The target is a peptidase C39-like domain-containing protein from Candidatus Kaiserbacteria.

Target sequence: MIRAVLKSGNMQLSVPFYSQYRDVTDPAWQPRACGGVCLKMALDFLAPSFNTTIPTILELIEEATTHKAYSTGSGWVHRGMVFLAHNHGIPAYPEEFRSMEGSHARTLVHYGYQKIVETVRSGKPVIVSIEKGFVDGGSFHQVLIVGEKDNGETLIYHDPEAKDNSGAFREIEREKFCSHWRHFAIFVG

Starting minibinder sequence: MTAEEIIKKLEEIIKELEGLKKEAKKTDPVLAHRIQNLINSYKSQKEYVADQDKIRKLIEEEQ

Computed backbone of the complex, before any changes:
């Protein structure tokens, strides 16, 4: 059974928070580690349900480099991150909620948002790719969705780029999330 | 082919891979691990097909 903490009618998963700057001890990796840290948080949360243990953050990052889940030119590669989850016995899949020609964009984003909400309600966190800081022109960044509230109109997330626990259980309203979401997600578990 | 038919075929492939993994475990744990990676990949394709079918139906309802 996946552990969850219910607070005043919110769905909030008890996912451990890790920081790129606090918990990644290699300074060269600290600014680049968002995907690896998000994956580590999700996998640590899920690991008991799959009777597995997850290596340290740096071991996982090294594995990512070896299997080209991270490269200097591409950053964190979604399918590679999925491969890493599979290597540790946890199912995962990537999904993009946009078409190549841009058609049906509103429907795809709506479906993807609702899938994120339903997934966290079912006890599973979701890795999402965003414009950093939820601002126009923000660079590529990944955060971990760990809950929802207000009947799905607010997401609860861990931002691994925070230097301390201030990155845990942050909140973002649906409209602002969708405006800065890159429409990629990795569903883990 | 319908989404349901594709999902059924993917389930059949997964079942065969589970059998191959079980046999590989007896002599070659590295191969068994690689087969598990394939199983997870096919499970991923099932989820994708299911999502695309739901999206298609949603788009049709909006017409």
């Amino acid at each position: 059974m996946i552990r969850a903490v219910l607070k005043s009618g919110n769905m909030q998963l008890s996912v451990p928070f890790y920081s790129q700057y606090r918990d990644v001890t290699d300074p060269a990796w600290q600014p680049r580690a968002c995907g690896g840290v998000c994956l580590k948080m999700a996998l640590d949360f899920l690991a008991p349900s799959f009777n597995t243990t997850i290596p340290t953050i740096l071991e996982l990052i090294e594995e990512a480099t070896t299997h080209k889940a991270y490269s200097t030119g591409s950053g964190w590669v979604h399918r590679g991150m999925v491969f890493l989850a599979h290597n540790h016995g946890i199912p995962a899949y990537p999904e993009e909620f946009r078409s190549m020609e841009g058609s049906h964009a509103r429907t795809l984003v709506h479906y993807g948002y609702q899938k994120i909400v339903e997934t966290v309600r079912s006890g599973k966190p979701v890795i999402v790719s965003i414009e950093k800081g939820f601002v126009d022109g923000g660079s590529f960044h990944q955060v971990l969705i760990v809950g929802e509230k207000d009947n799905g109109e607010t997401l609860i997330y861990h931002d691994p780029e925070a230097k301390d626990n201030s990155g845990a259980f942050r909140e973002i309203e649906r409209e602002k999330f969708c405006s800065h979401w890159r429409h990629f997600a990795i569903f883990v578990g | 082919m319908t989404a349901e038919e594709i999902i059924k075929k993917l389930e059949e492939i997964i079942k065969e891979l589970e059998g191959l993994k079980k046999e590989a475990k007896k002599t070659d744990p590295v191969l068994a691990h690689r087969i598990q990676n394939l199983i997870n990949s096919y499970k991923s394709q099932k989820e994708y097909v299911a999502d695309q079918d739901k999206i298609r139906k949603l788009i049709e309802e909006e017409q």

All structures here are modeled, and every effect on binding is an estimate that no experiment has tested.

## Asn40 to Thr

The predicted affinity of the asparagine 40 to threonine variant comes out far ahead of the starting design. On the binder's second helix, Asn40 touches only the target's His86. Threonine also reaches Gly89, Ile90 and Pro91, suggesting that its methyl-bearing branch suits this largely nonpolar loop. Nearby, binder Ser41 now rests against His86, and Ser44 gains a hydrogen bond to it while losing contact with target Tyr93. This variant becomes the working design.

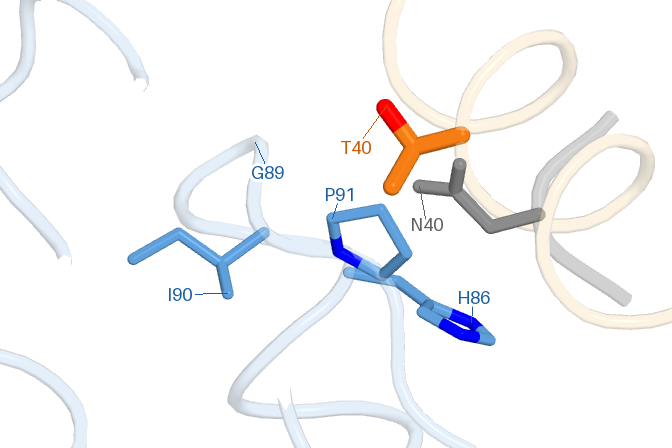
Asparagine 40 (gray) to threonine (orange), with target His86, Gly89, Ile90 and Pro91 in blue. In every panel, a dashed line is a polar contact in that particular model; the text follows the consensus of the predictions, so the two can differ.

## Ser41 to Ala

Computed affinity following serine 41 to alanine turns out essentially unchanged. Both side chains lie against the target's His86, so the hydroxyl appears dispensable. The working design keeps serine.

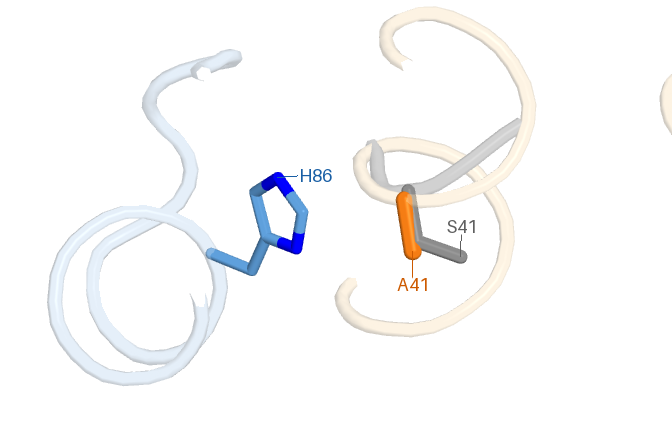
Serine 41 to alanine, beside target His86.

## Asp51 to His

Changing aspartate 51 to histidine leaves the binder's predicted hold on the target far looser. Asp51 forms a salt bridge with target Lys115 and a hydrogen bond with Tyr111, despite lying near the like-charged Glu95. The variant has no reliable pose, plausibly because histidine is larger and lacks the negative charge that pairs with lysine.

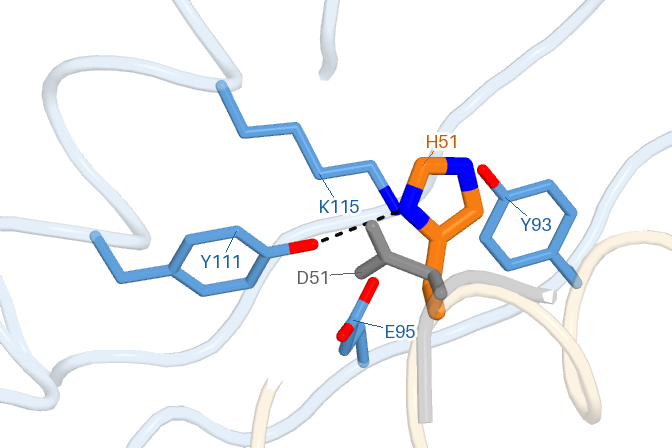
Aspartate 51 to histidine, with target Tyr93, Glu95, Tyr111 and Lys115.

## Asp51 to Trp

Against the target, the aspartate 51 to tryptophan variant is predicted to perform far worse than the working design. The model cannot place it with confidence. A bulky indole offers nonpolar surface, but cannot replace the salt bridge to target Lys115.

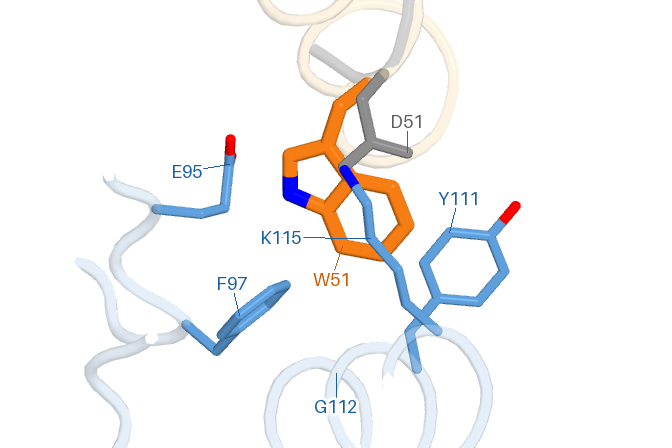
Aspartate 51 to tryptophan, with target Glu95, Phe97, Tyr111 and Lys115.

## Lys54 to Glu

Upon changing lysine 54 to glutamate, the complex is expected to form less readily. Either residue leans on the target's Tyr111, so the contacts do not explain the loss. One possibility is that the reversed charge sits poorly a helical turn from the binder's own Asp51.

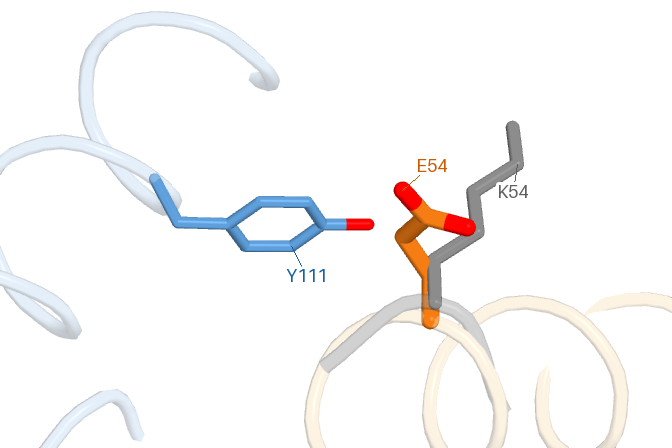
Lysine 54 to glutamate, beside target Tyr111.

## Glu62 to His

With glutamate 62 changed to histidine, modeled binding is much weaker than for the working design. Near the binder's C terminus, Glu62 hydrogen-bonds to target His104 and Thr107. Histidine merely touches Thr107, and binder Asn37 also loses a hydrogen bond to target Asn87. Added packing elsewhere apparently cannot make up for these polar links.

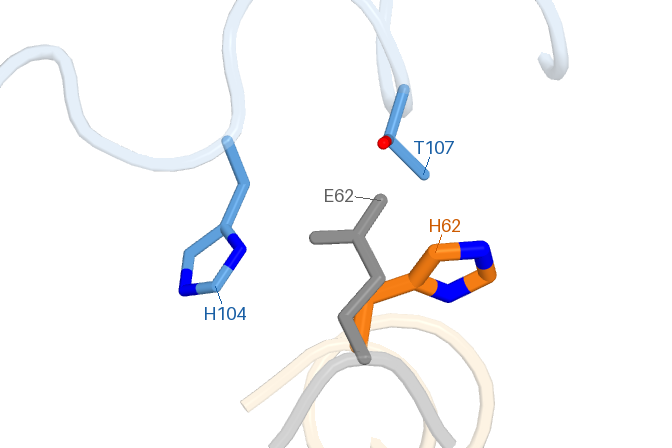
Glutamate 62 to histidine, with target His104 and Thr107.

## Ser44 to Thr

The predicted affinity of the serine 44 to threonine variant falls far behind the working design. Ser44 hydrogen-bonds to target His86 and to the backbone of Ala92. Threonine keeps the His86 bond and presses against Pro91 and Ala92, but loses the backbone bond, while binder Thr40 slips off target Gly89 and Ile90. Even an extra methyl group seems to crowd this site.

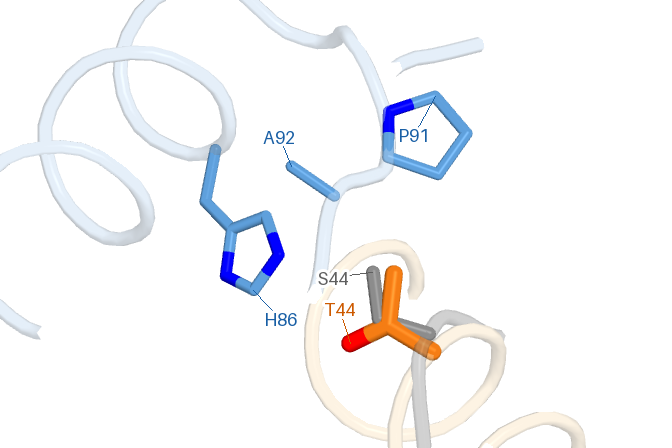
Serine 44 to threonine, with target His86, Pro91 and Ala92.

## Asp51 to Arg

Computed affinity following aspartate 51 to arginine turns out far lower, and no dependable pose emerges. A positive side chain might seem a good partner for target Glu95, but it gives up the salt bridge and probably repels target Lys115.

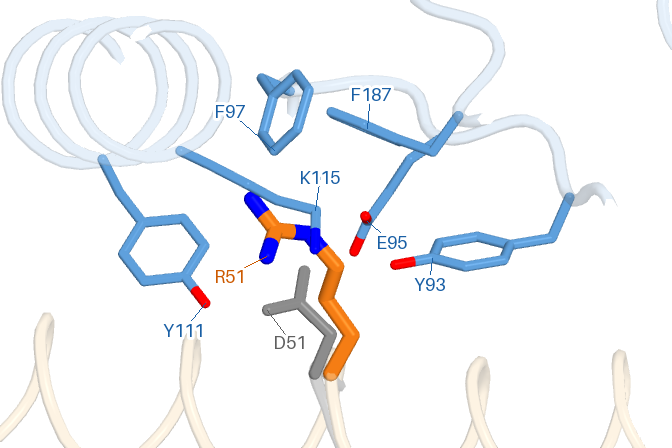
Aspartate 51 to arginine, overlaid on the earlier design's pose, with target Glu95, Tyr111 and Lys115.

## Ser44 to Arg

Changing serine 44 to arginine greatly loosens the predicted hold on the target. The binder's placement becomes uncertain. A long, charged side chain probably cannot fit where serine's hydroxyl meets target His86 and the Ala92 backbone.

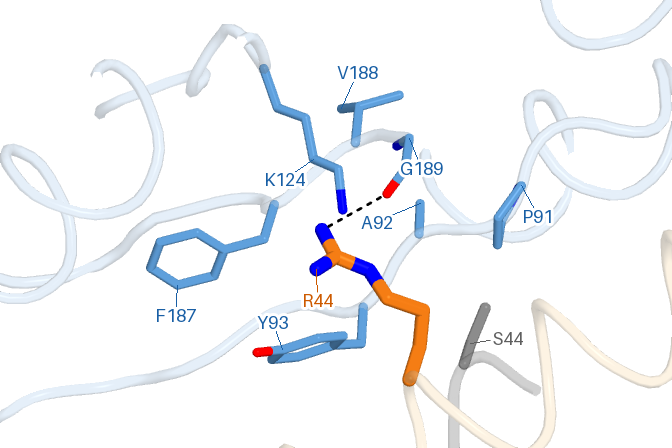
Serine 44 to arginine, with target Pro91, Ala92, Tyr93 and Phe187.

## Gln52 to Leu

The glutamine 52 to leucine variant is predicted to perform worse than the working design. Gln52 hydrogen-bonds to target Glu95, which leucine cannot do, and leucine finds no lasting contact of its own. Binder Tyr48 moves against Glu95, but Ser41 and Ile55 lose contact with target His86 and Phe97, respectively.

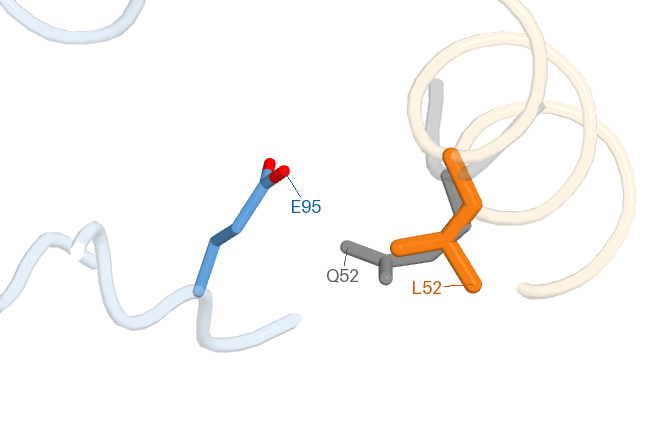
Glutamine 52 to leucine, near target Glu95.

## Lys54 to Met

Upon changing lysine 54 to methionine, the modeled complex forms less readily. Methionine preserves the packing against target Tyr111, and small gains and losses elsewhere offer no clear explanation. Since glutamate also falls short, lysine's positive charge may matter, although it forms no salt bridge with the target.

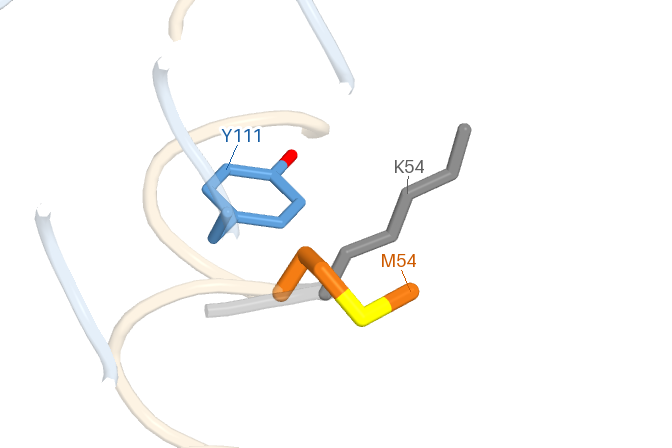
Lysine 54 to methionine, beside target Tyr111.

## Asp51 to Tyr

With aspartate 51 changed to tyrosine, predicted binding is far weaker than for the working design, and the pose is again unreliable. Every replacement tried here is both larger than aspartate and without its negative charge. Either crowding or loss of the pairing with target Lys115 could be responsible.

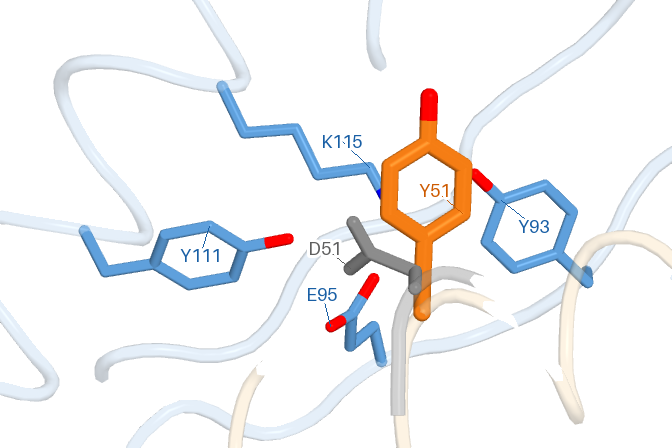
Aspartate 51 to tyrosine, with target Tyr93, Glu95, Tyr111 and Lys115.

## Gln36 to Asn

The predicted affinity of the glutamine 36 to asparagine variant comes out ahead of the working design. Gln36 has no persistent contact with the target, and the shorter asparagine only grazes Gly89. Binder His33, however, recovers a hydrogen bond to target Asn87 that the starting design has. The benefit may therefore be indirect, through how this end of the helix settles. Asn36 joins Thr40 in the working design.

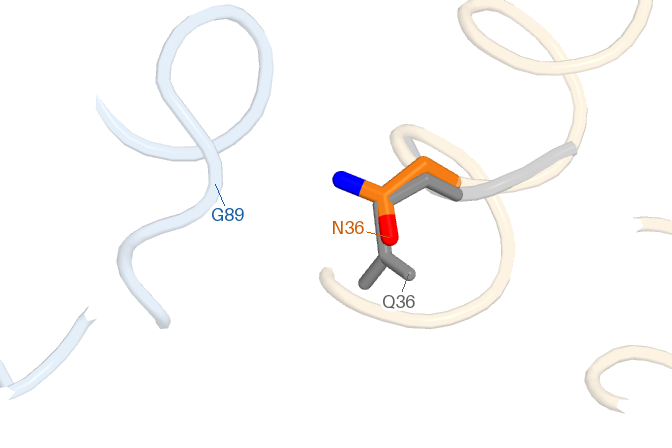
Glutamine 36 to asparagine, near target Gly89.

## Leu58 to Tyr

Computed affinity following leucine 58 to tyrosine turns out lower. Leu58 nestles against target Thr107 and Tyr111. Tyrosine keeps those contacts and adds hydrogen bonds to target His110 and Gln114, so the contacts alone do not explain the decline. Hydrogen bonds at an exposed edge may gain little over bonds to water.

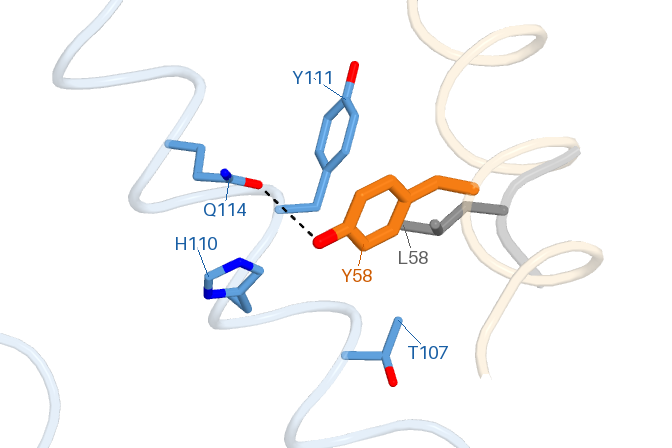
Leucine 58 to tyrosine, with target Thr107, His110, Tyr111 and Gln114.

## Ser44 to Met

Changing serine 44 to methionine leaves the modeled hold on the target far looser. Methionine lies against target His86, Ala92 and Tyr93 but makes none of serine's hydrogen bonds. Binder His33, Thr40 and Ser41 also lose contacts. As with threonine and arginine, added bulk seems to disturb a close fit.

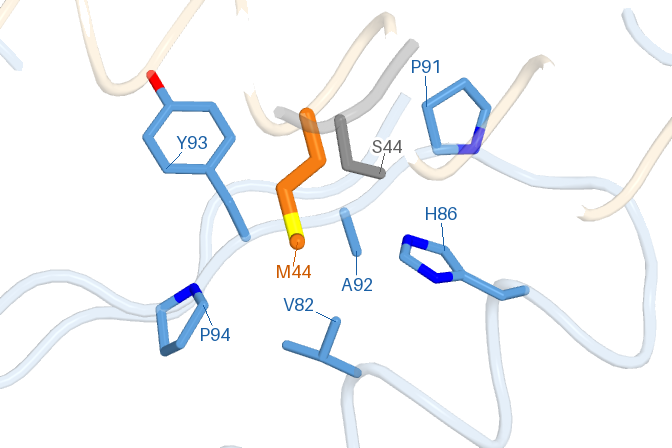
Serine 44 to methionine, with target His86, Pro91, Ala92 and Tyr93.

## Ile55 to His

The isoleucine 55 to histidine variant is expected to perform far worse than the working design. Ile55 sits against the aromatic rings of target Phe97 and Tyr111, whereas the variant has no trustworthy pose. A flat, polar imidazole is probably a poor substitute for a branched hydrocarbon in this patch.

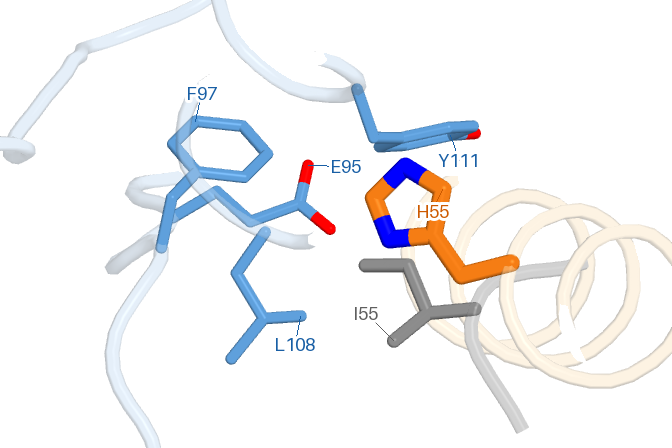
Isoleucine 55 to histidine, overlaid on the earlier design's pose, with target Phe97, Leu108 and Tyr111.

## Gln52 to Asn

Upon changing glutamine 52 to asparagine, the complex is predicted to form less readily. The amide remains, but on a shorter side chain it no longer reaches target Glu95. Binder His33 also loses its bond to target Asn87. Together with leucine, this suggests that position 52 needs both a hydrogen-bond donor and sufficient reach.

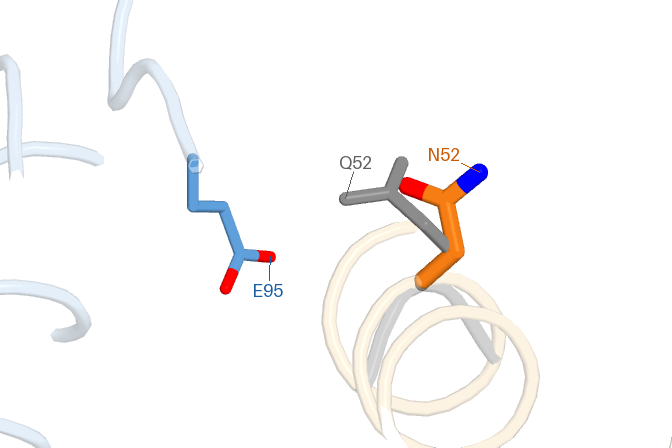
Glutamine 52 to asparagine, near target Glu95.

## Lys54 to Glu, alongside Asn36

With lysine 54 changed to glutamate, now in the design carrying Asn36, predicted binding is far weaker than for the working design. The contact with target Tyr111 again survives, leaving charge as a plausible but unproven cause. Lysine stays.

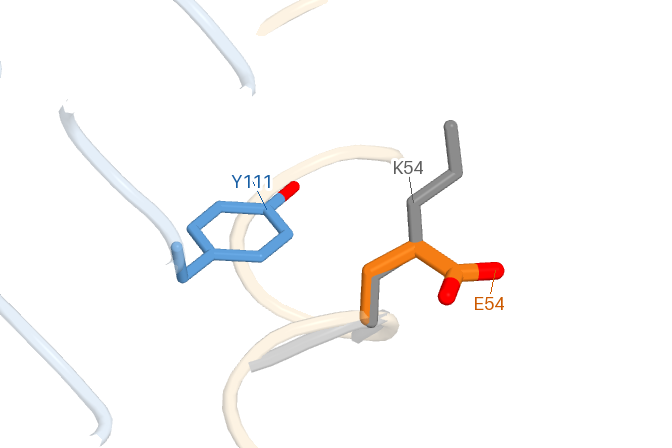
Lysine 54 to glutamate, shown with target Tyr111.

## What the target wants

The best design carries asparagine 40 to threonine and glutamine 36 to asparagine. It has a confidently modeled interface and is predicted to bind far better than the starting design.

Final sequence: MTAEEIIKKLEEIIKELEGLKKEAKKTDPVLAHRINNLITSYKSQKEYVADQDKIRKLIEEEQ

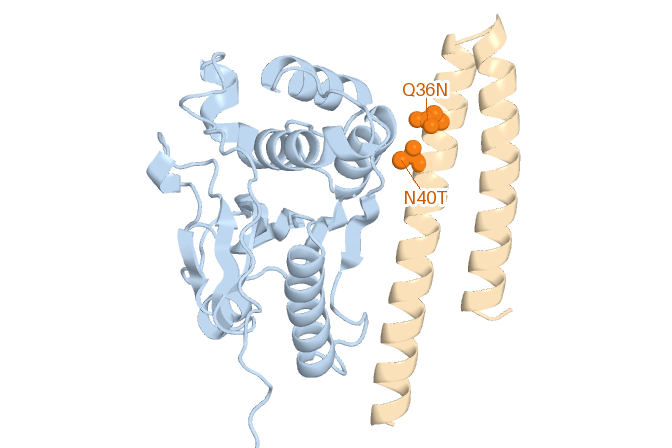
The final complex, with the target in pale blue, the binder in pale orange and the changed side chains as orange spheres.

The binder's second helix carries the interface. At one end, the predictions favor compact side chains: Thr40 against the target's Gly89 to Pro91 loop, Asn36 at its edge, and Ser44 bonding to target His86 and the Ala92 backbone. Position 41 accepts serine or alanine, and binder His33 bonds to target Asn87.

In the middle, they favor Asp51 paired with target Lys115 and Tyr111, and Gln52 reaching target Glu95. Binder Glu47 and Tyr48 rest on target Tyr93, though neither is varied. Farther along, the preference is for Lys54 beside target Tyr111, aliphatic Ile55 and Leu58 around that same ring, and Glu62 bonding to target His104 and Thr107.

The predictions argue against enlarging position 44, replacing Asp51 with a larger neutral or positive residue, removing the positive charge at 54, introducing polar rings at 55 or 58, and giving up the hydrogen bonds at 52 or 62. Extra contacts alone do not assure better predicted binding.